# An antibody interface on the RNA polymerase alpha C-terminal domain

The starting design is an antibody Fv set against a largely helical face of its target, the C-terminal domain of the RNA polymerase alpha chain from Mucilaginibacter.

Target sequence: MESAKNDILLIPIEKLKLSSGCIANMKDLEICSLQDFINKGWQRILEMEDFDYIKFNEVIRYLNSNGLVYLLEKKD

Starting design: VH: EVQLVESGGGLVQPGGSLRLSCAASGYSILYWAAHWVRQAPGKGLEWIGGIEAFLGHSIFSPKFKGRFTISADTSKNTAYLQMNSLRAEDTAVYYCARMGDDDGLEYWGQGTLVTVSS VL: DIQMTQSPSSLSASVGDRVTITCRASSSDSYLDVHWYQQKPGKAPKLLIYSTSSLQSGVPSRFSGSRSGTDFTLTISSLQPEDFATYYCQQDDGNITFGQGTKVEIK

Binder residues carry H: or L: for the heavy or light chain, and target residues have no prefix. Numbering runs sequentially along each chain, not by an antibody scheme. All structures and outcomes here are computed predictions, untested by experiment.

CDR-H2 lies over W42, Y53, F56 and L72, while CDR-H1 and CDR-H3 meet the helix around R61. CDR-L3 runs along D52, I54 and K55, and CDR-L1 reaches S20 and A24. Each design is built from the current lead, initially this Fv, and compared with it.

## The light-chain edge and the heavy-chain aromatics

The first substitution is L:D92→N in CDR-L3, where the aspartate touches I54 and makes a salt bridge and a backbone hydrogen bond with K55. Predicted affinity is about the same, so the lead stays. Asparagine loses the salt bridge but keeps the rest, suggesting that the charge adds little.

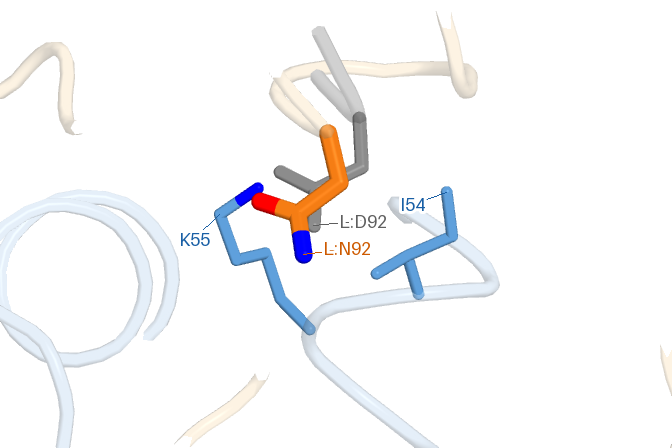
L:D92→N beside I54 and K55, with the old side chain gray, the new one orange and target residues blue. These views use one predicted model apiece and draw its polar contacts as dashes; the text goes by what most predictions agree on, which may be fewer bonds.

H:F54→K replaces a CDR-H2 ring that rests against W42 and L72. This is predicted to diminish binding sharply, and the Fv can no longer be placed reliably. A charged, flexible side chain probably suits these nonpolar neighbours poorly.

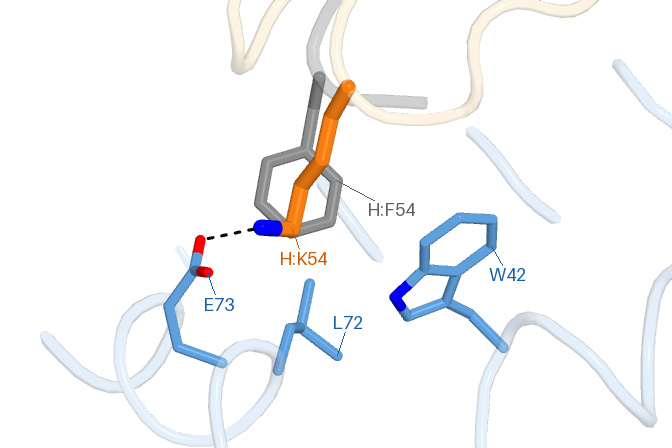
H:F54→K with W42, L72 and E73.

One design combines H:M99→E in CDR-H3 with L:Y31→I in CDR-L1. The methionine lies along R61, and the tyrosine against S20 and A24. Predicted affinity is far lower, with no dependable binding geometry. Glutamate might seem a natural partner for arginine, but the paired result cannot show which substitution is responsible.

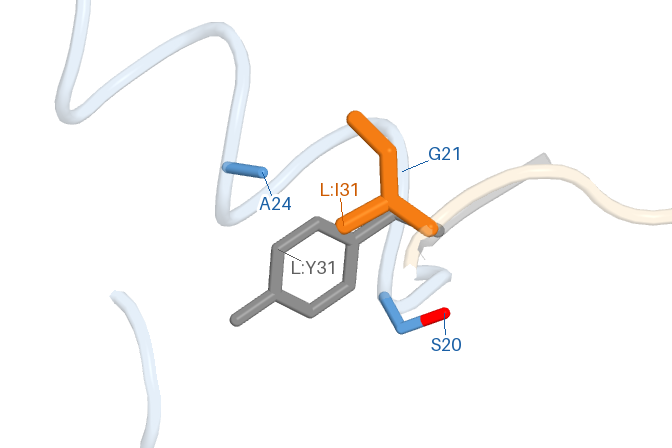
L:Y31→I with S20, G21 and A24.

H:Y31→T is paired with L:D92→V. This CDR-H1 tyrosine covers I60, N64 and V69 and hydrogen-bonds to E73, while the aspartate holds I54 and K55. Together they are predicted to diminish binding greatly, and the placement becomes uncertain. Losing the ring may matter, although the valine could also contribute.

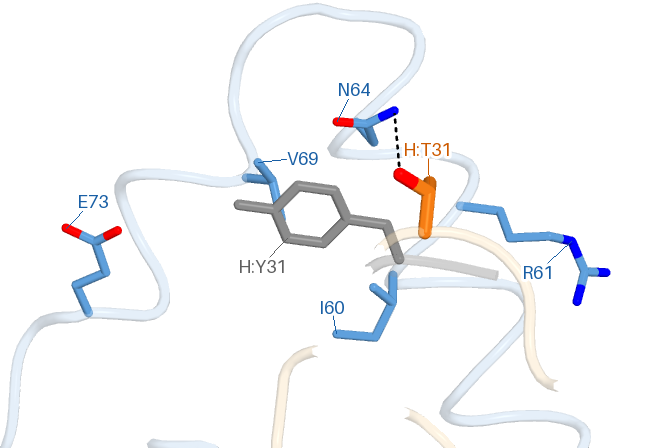
H:Y31→T with I60, R61, N64, V69 and E73.

H:Y31→N changes that tyrosine alone, at its site on I60, N64, V69 and E73. Predicted affinity is lower, again without a trustworthy arrangement of the complex. A small polar amide probably cannot cover the surface that a ring does.

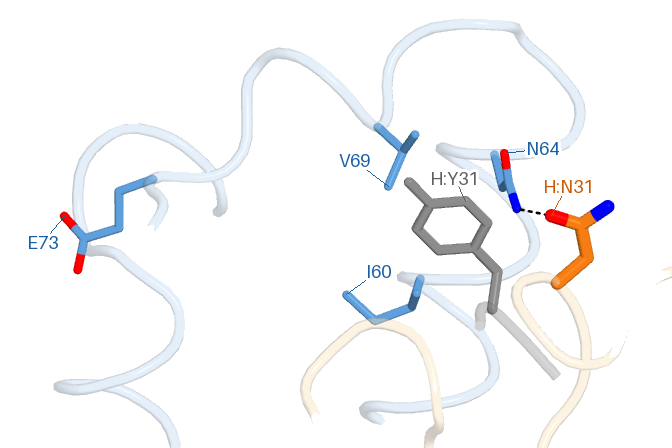
H:Y31→N with I60, N64, V69 and E73.

With H:F54→N, a neutral amide takes the ring's place beside W42 and L72. The design has much lower predicted affinity, and its position on the target is unresolved. Since lysine and asparagine fare alike, the likely cause is lost nonpolar bulk rather than charge alone. The starting Fv remains the lead.

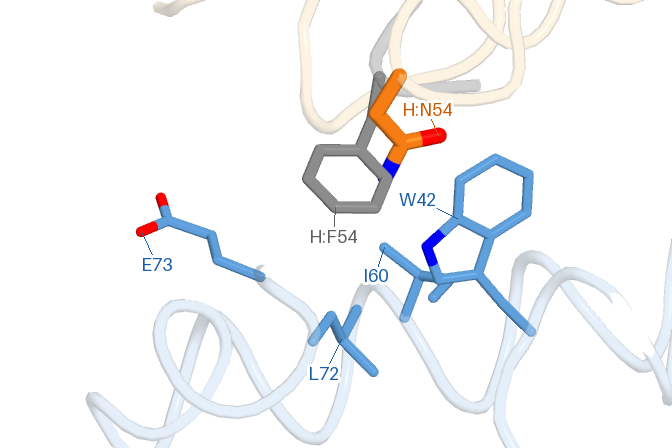
H:F54→N with W42, I60, L72 and E73.

## CDR-L3 and CDR-H2 around D52 and Y53

L:D93→S removes a CDR-L3 carboxylate that sits near the target's own acidic D52. The substitution is predicted to boost binding and enters the current lead. Serine only grazes D52 and K55, so relief of repulsion is a plausible explanation. L:Y31 also trades its S20 contact for hydrogen bonds to N25 and D28, which may help.

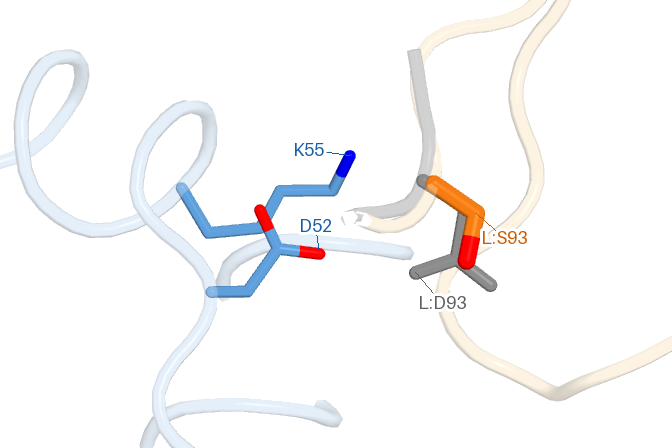
L:D93→S with D52 and K55.

H:I51→Y enlarges a CDR-H2 residue that hardly reaches Y53. Predicted affinity is essentially unchanged, and the isoleucine stays. Tyrosine is just as marginal to the interface, although H:H57 regains a backbone hydrogen bond to Y53.

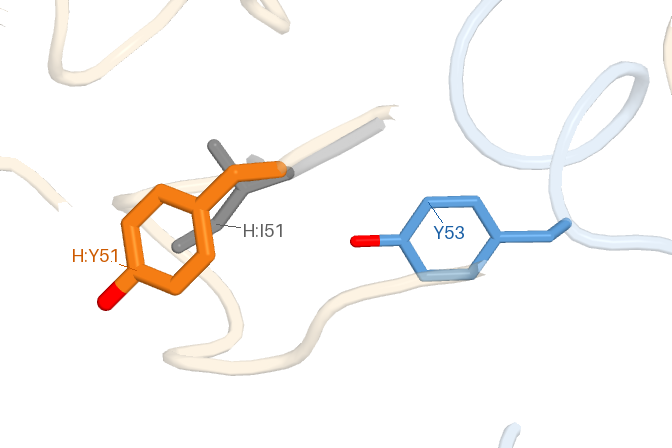
H:I51→Y with Y53.

L:G94→A adds a methyl group where the CDR-L3 backbone hydrogen-bonds to D52. Predicted affinity is far lower, so glycine is kept. Alanine has no lasting contact with the target, and L:Y31 loses N25 and D28, though H:H57 picks up L46. The light-chain side seems to loosen, but the contacts do not reveal why.

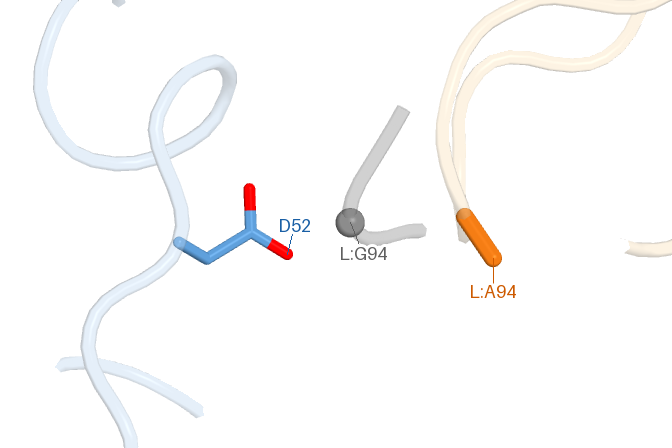
L:G94→A with D52.

H:E52→L and H:L55→V arrive together in CDR-H2. The glutamate lies against Y53, with a backbone hydrogen bond to it and another hydrogen bond to N57, while the leucine touches W42 and F56. Predicted affinity is higher, and both join the lead.

H:L52 keeps the Y53 interactions and nestles against F56 and N57, and H:V55 adds L46. Backbone hydrogen bonds also appear from H:Y31 and H:A33 to N57, and from H:H57 to Y53. A closer nonpolar fit may seat the loops better, but neither substitution can be credited alone.

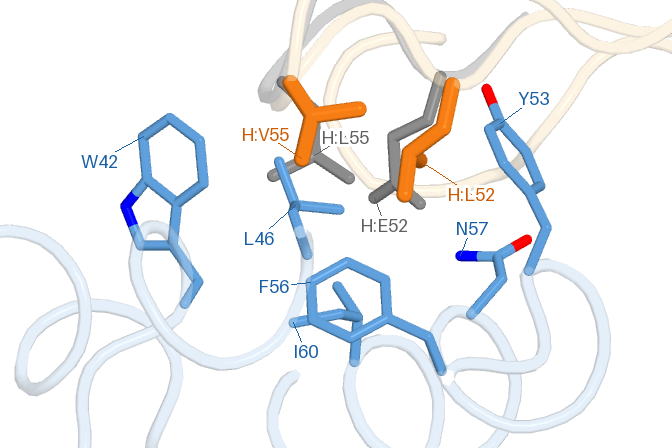
H:E52→L and H:L55→V with W42, L46, Y53, F56, N57 and I60.

## CDR-L2 and CDR-H3 near S19 and R61

In CDR-L2, L:S51→G deletes a side chain that only brushes S19. No real change in binding is predicted, and the serine is retained. Glycine makes no persistent contact, so this position probably contributes little.

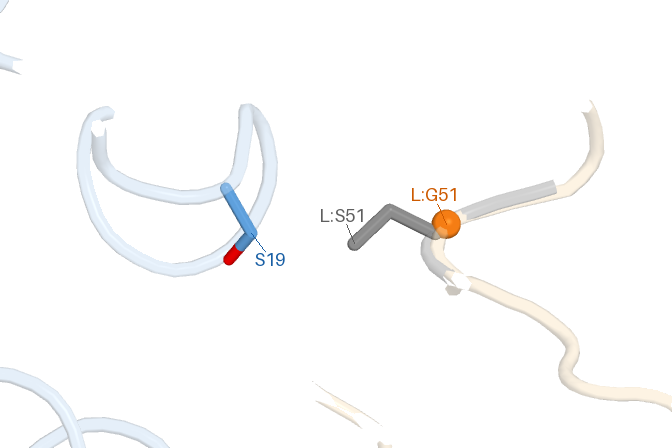
L:S51→G with S19.

H:D103→N neutralizes a CDR-H3 aspartate that hydrogen-bonds to S19 and forms a salt bridge with R61, while lying close to the acidic E58. This design has higher predicted affinity and becomes the current lead. Asparagine hydrogen-bonds to both E58 and R61, and both it and H:M99 now touch I54. An amide can donate as well as accept hydrogen bonds, which probably suits neighbours of opposite charge better than a carboxylate does.

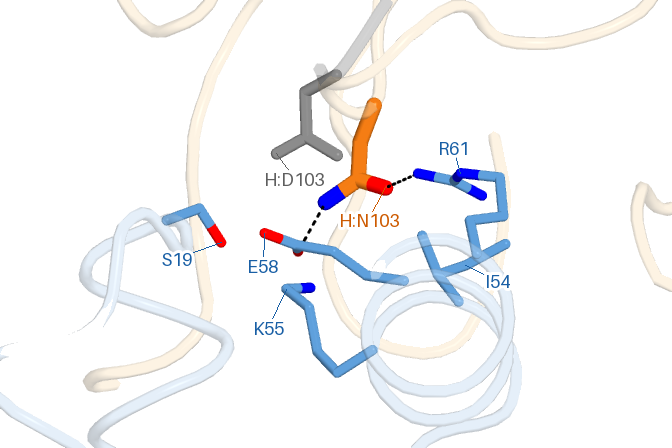
H:D103→N with S19, I54, K55, E58 and R61.

H:G100→N and H:D102→Y alter CDR-H3 residues that each make a backbone hydrogen bond with R61. Predicted affinity holds roughly level, and neither is adopted. H:N100 keeps its bond, while H:Y102 instead lies across K17, L18 and S19 and hydrogen-bonds to the K17 backbone. H:D101 gains a backbone bond to R61, but H:M99 loses touch with that arginine, so gains and losses may cancel.

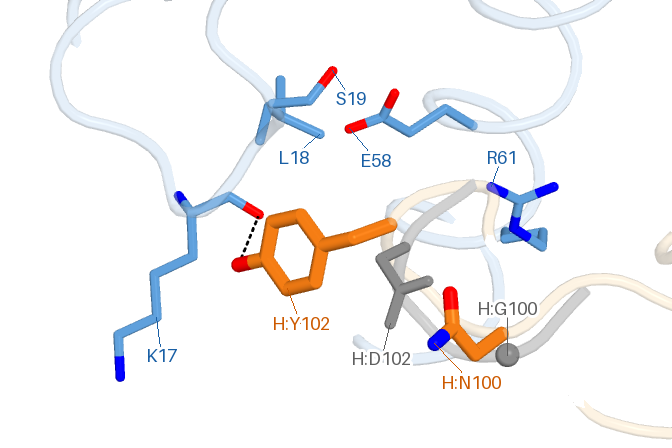
H:D102→Y and H:G100→N with K17, L18, S19, E58 and R61.

## Along the stretch from D52 to V69

H:Y31→F removes the hydroxyl from the ring covering I60, N64 and V69. In the current lead, this residue makes a backbone hydrogen bond with N57 and no longer bonds to E73. The substitution is predicted to leave binding much as it is, and tyrosine stays. Phenylalanine preserves the same contacts. Set beside asparagine, it suggests that the ring is what counts.

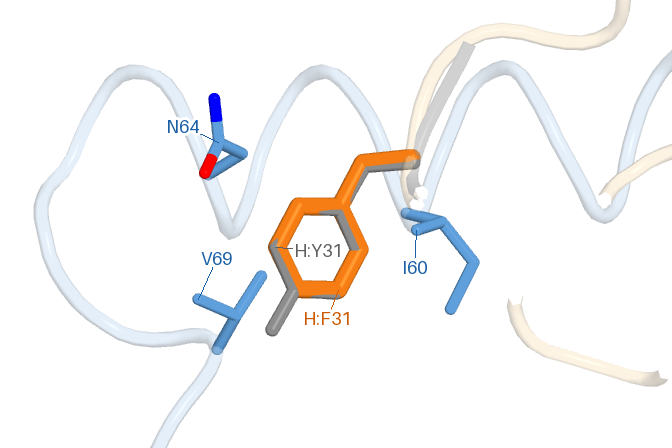
H:Y31→F with I60, N64 and V69.

L:G94→K places a long, basic side chain at the glycine whose backbone bonds to D52. Predicted affinity is about equal, so the lead is unchanged. Lysine keeps that bond and leans against D52, showing that the model can accommodate a side chain here. The contrast with alanine may reflect the retained bond, but the lead has also changed since that design.

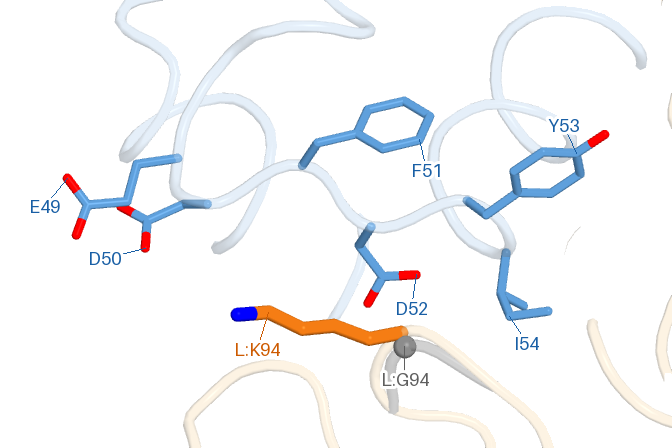
L:G94→K with E49, D50, F51, D52, Y53 and I54.

H:G50→M lengthens a CDR-H2 residue that scarcely meets Y53. There is little difference in predicted affinity, and the glycine remains. Methionine reaches both Y53 and I54, and the contacts do not explain why this brings no benefit.

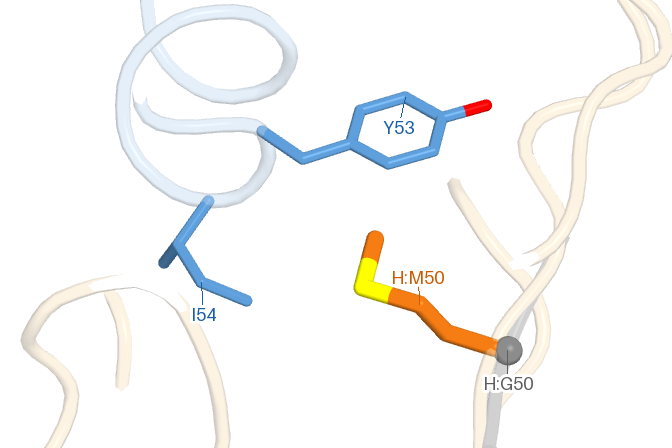
H:G50→M with Y53 and I54.

## The assembled interface

The best design carries L:D93→S, H:E52→L, H:L55→V and H:D103→N. Its predicted affinity is far higher than that of the starting Fv, and its interface is modelled with confidence.

Final design: VH: EVQLVESGGGLVQPGGSLRLSCAASGYSILYWAAHWVRQAPGKGLEWIGGILAFVGHSIFSPKFKGRFTISADTSKNTAYLQMNSLRAEDTAVYYCARMGDDNGLEYWGQGTLVTVSS VL: DIQMTQSPSSLSASVGDRVTITCRASSSDSYLDVHWYQQKPGKAPKLLIYSTSSLQSGVPSRFSGSRSGTDFTLTISSLQPEDFATYYCQQDSGNITFGQGTKVEIK

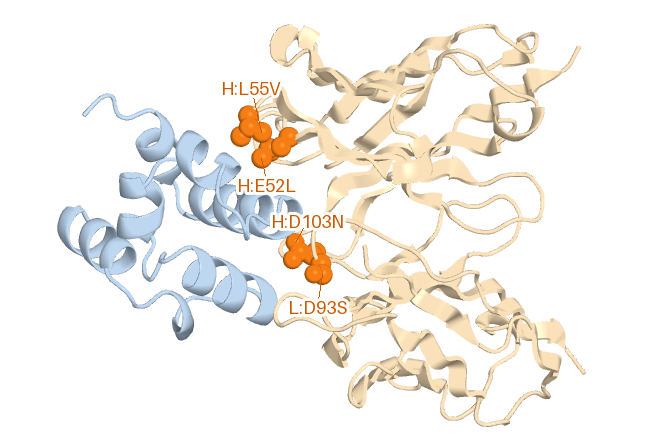
The whole final complex, with the target pale blue, the binder pale orange and side chains that differ from the start as orange spheres.

## What the target asks of a binder

The predictions favor a nonpolar heavy-chain core: phenylalanine at H:54 against W42 and L72, and an aromatic ring at H:31 over I60, N64 and V69. Lysine or asparagine at H:54 and asparagine at H:31 are best avoided. Leucine at H:52 and valine at H:55 are favored as a pair on the surface formed by W42, L46, Y53 and F56.

Near the target's acidic residues, the predictions prefer neutral polar side chains to aspartate: serine at L:93 beside D52, and asparagine at H:103 between E58 and R61. The backbone hydrogen bond from L:94 to D52 appears worth preserving, as glycine and lysine do and alanine does not. H:M99 and L:Y31 are prudent to keep, although they are only tested together. Extra bulk at H:50 or H:51 brings no predicted gain, and the salt bridge at L:92 appears optional.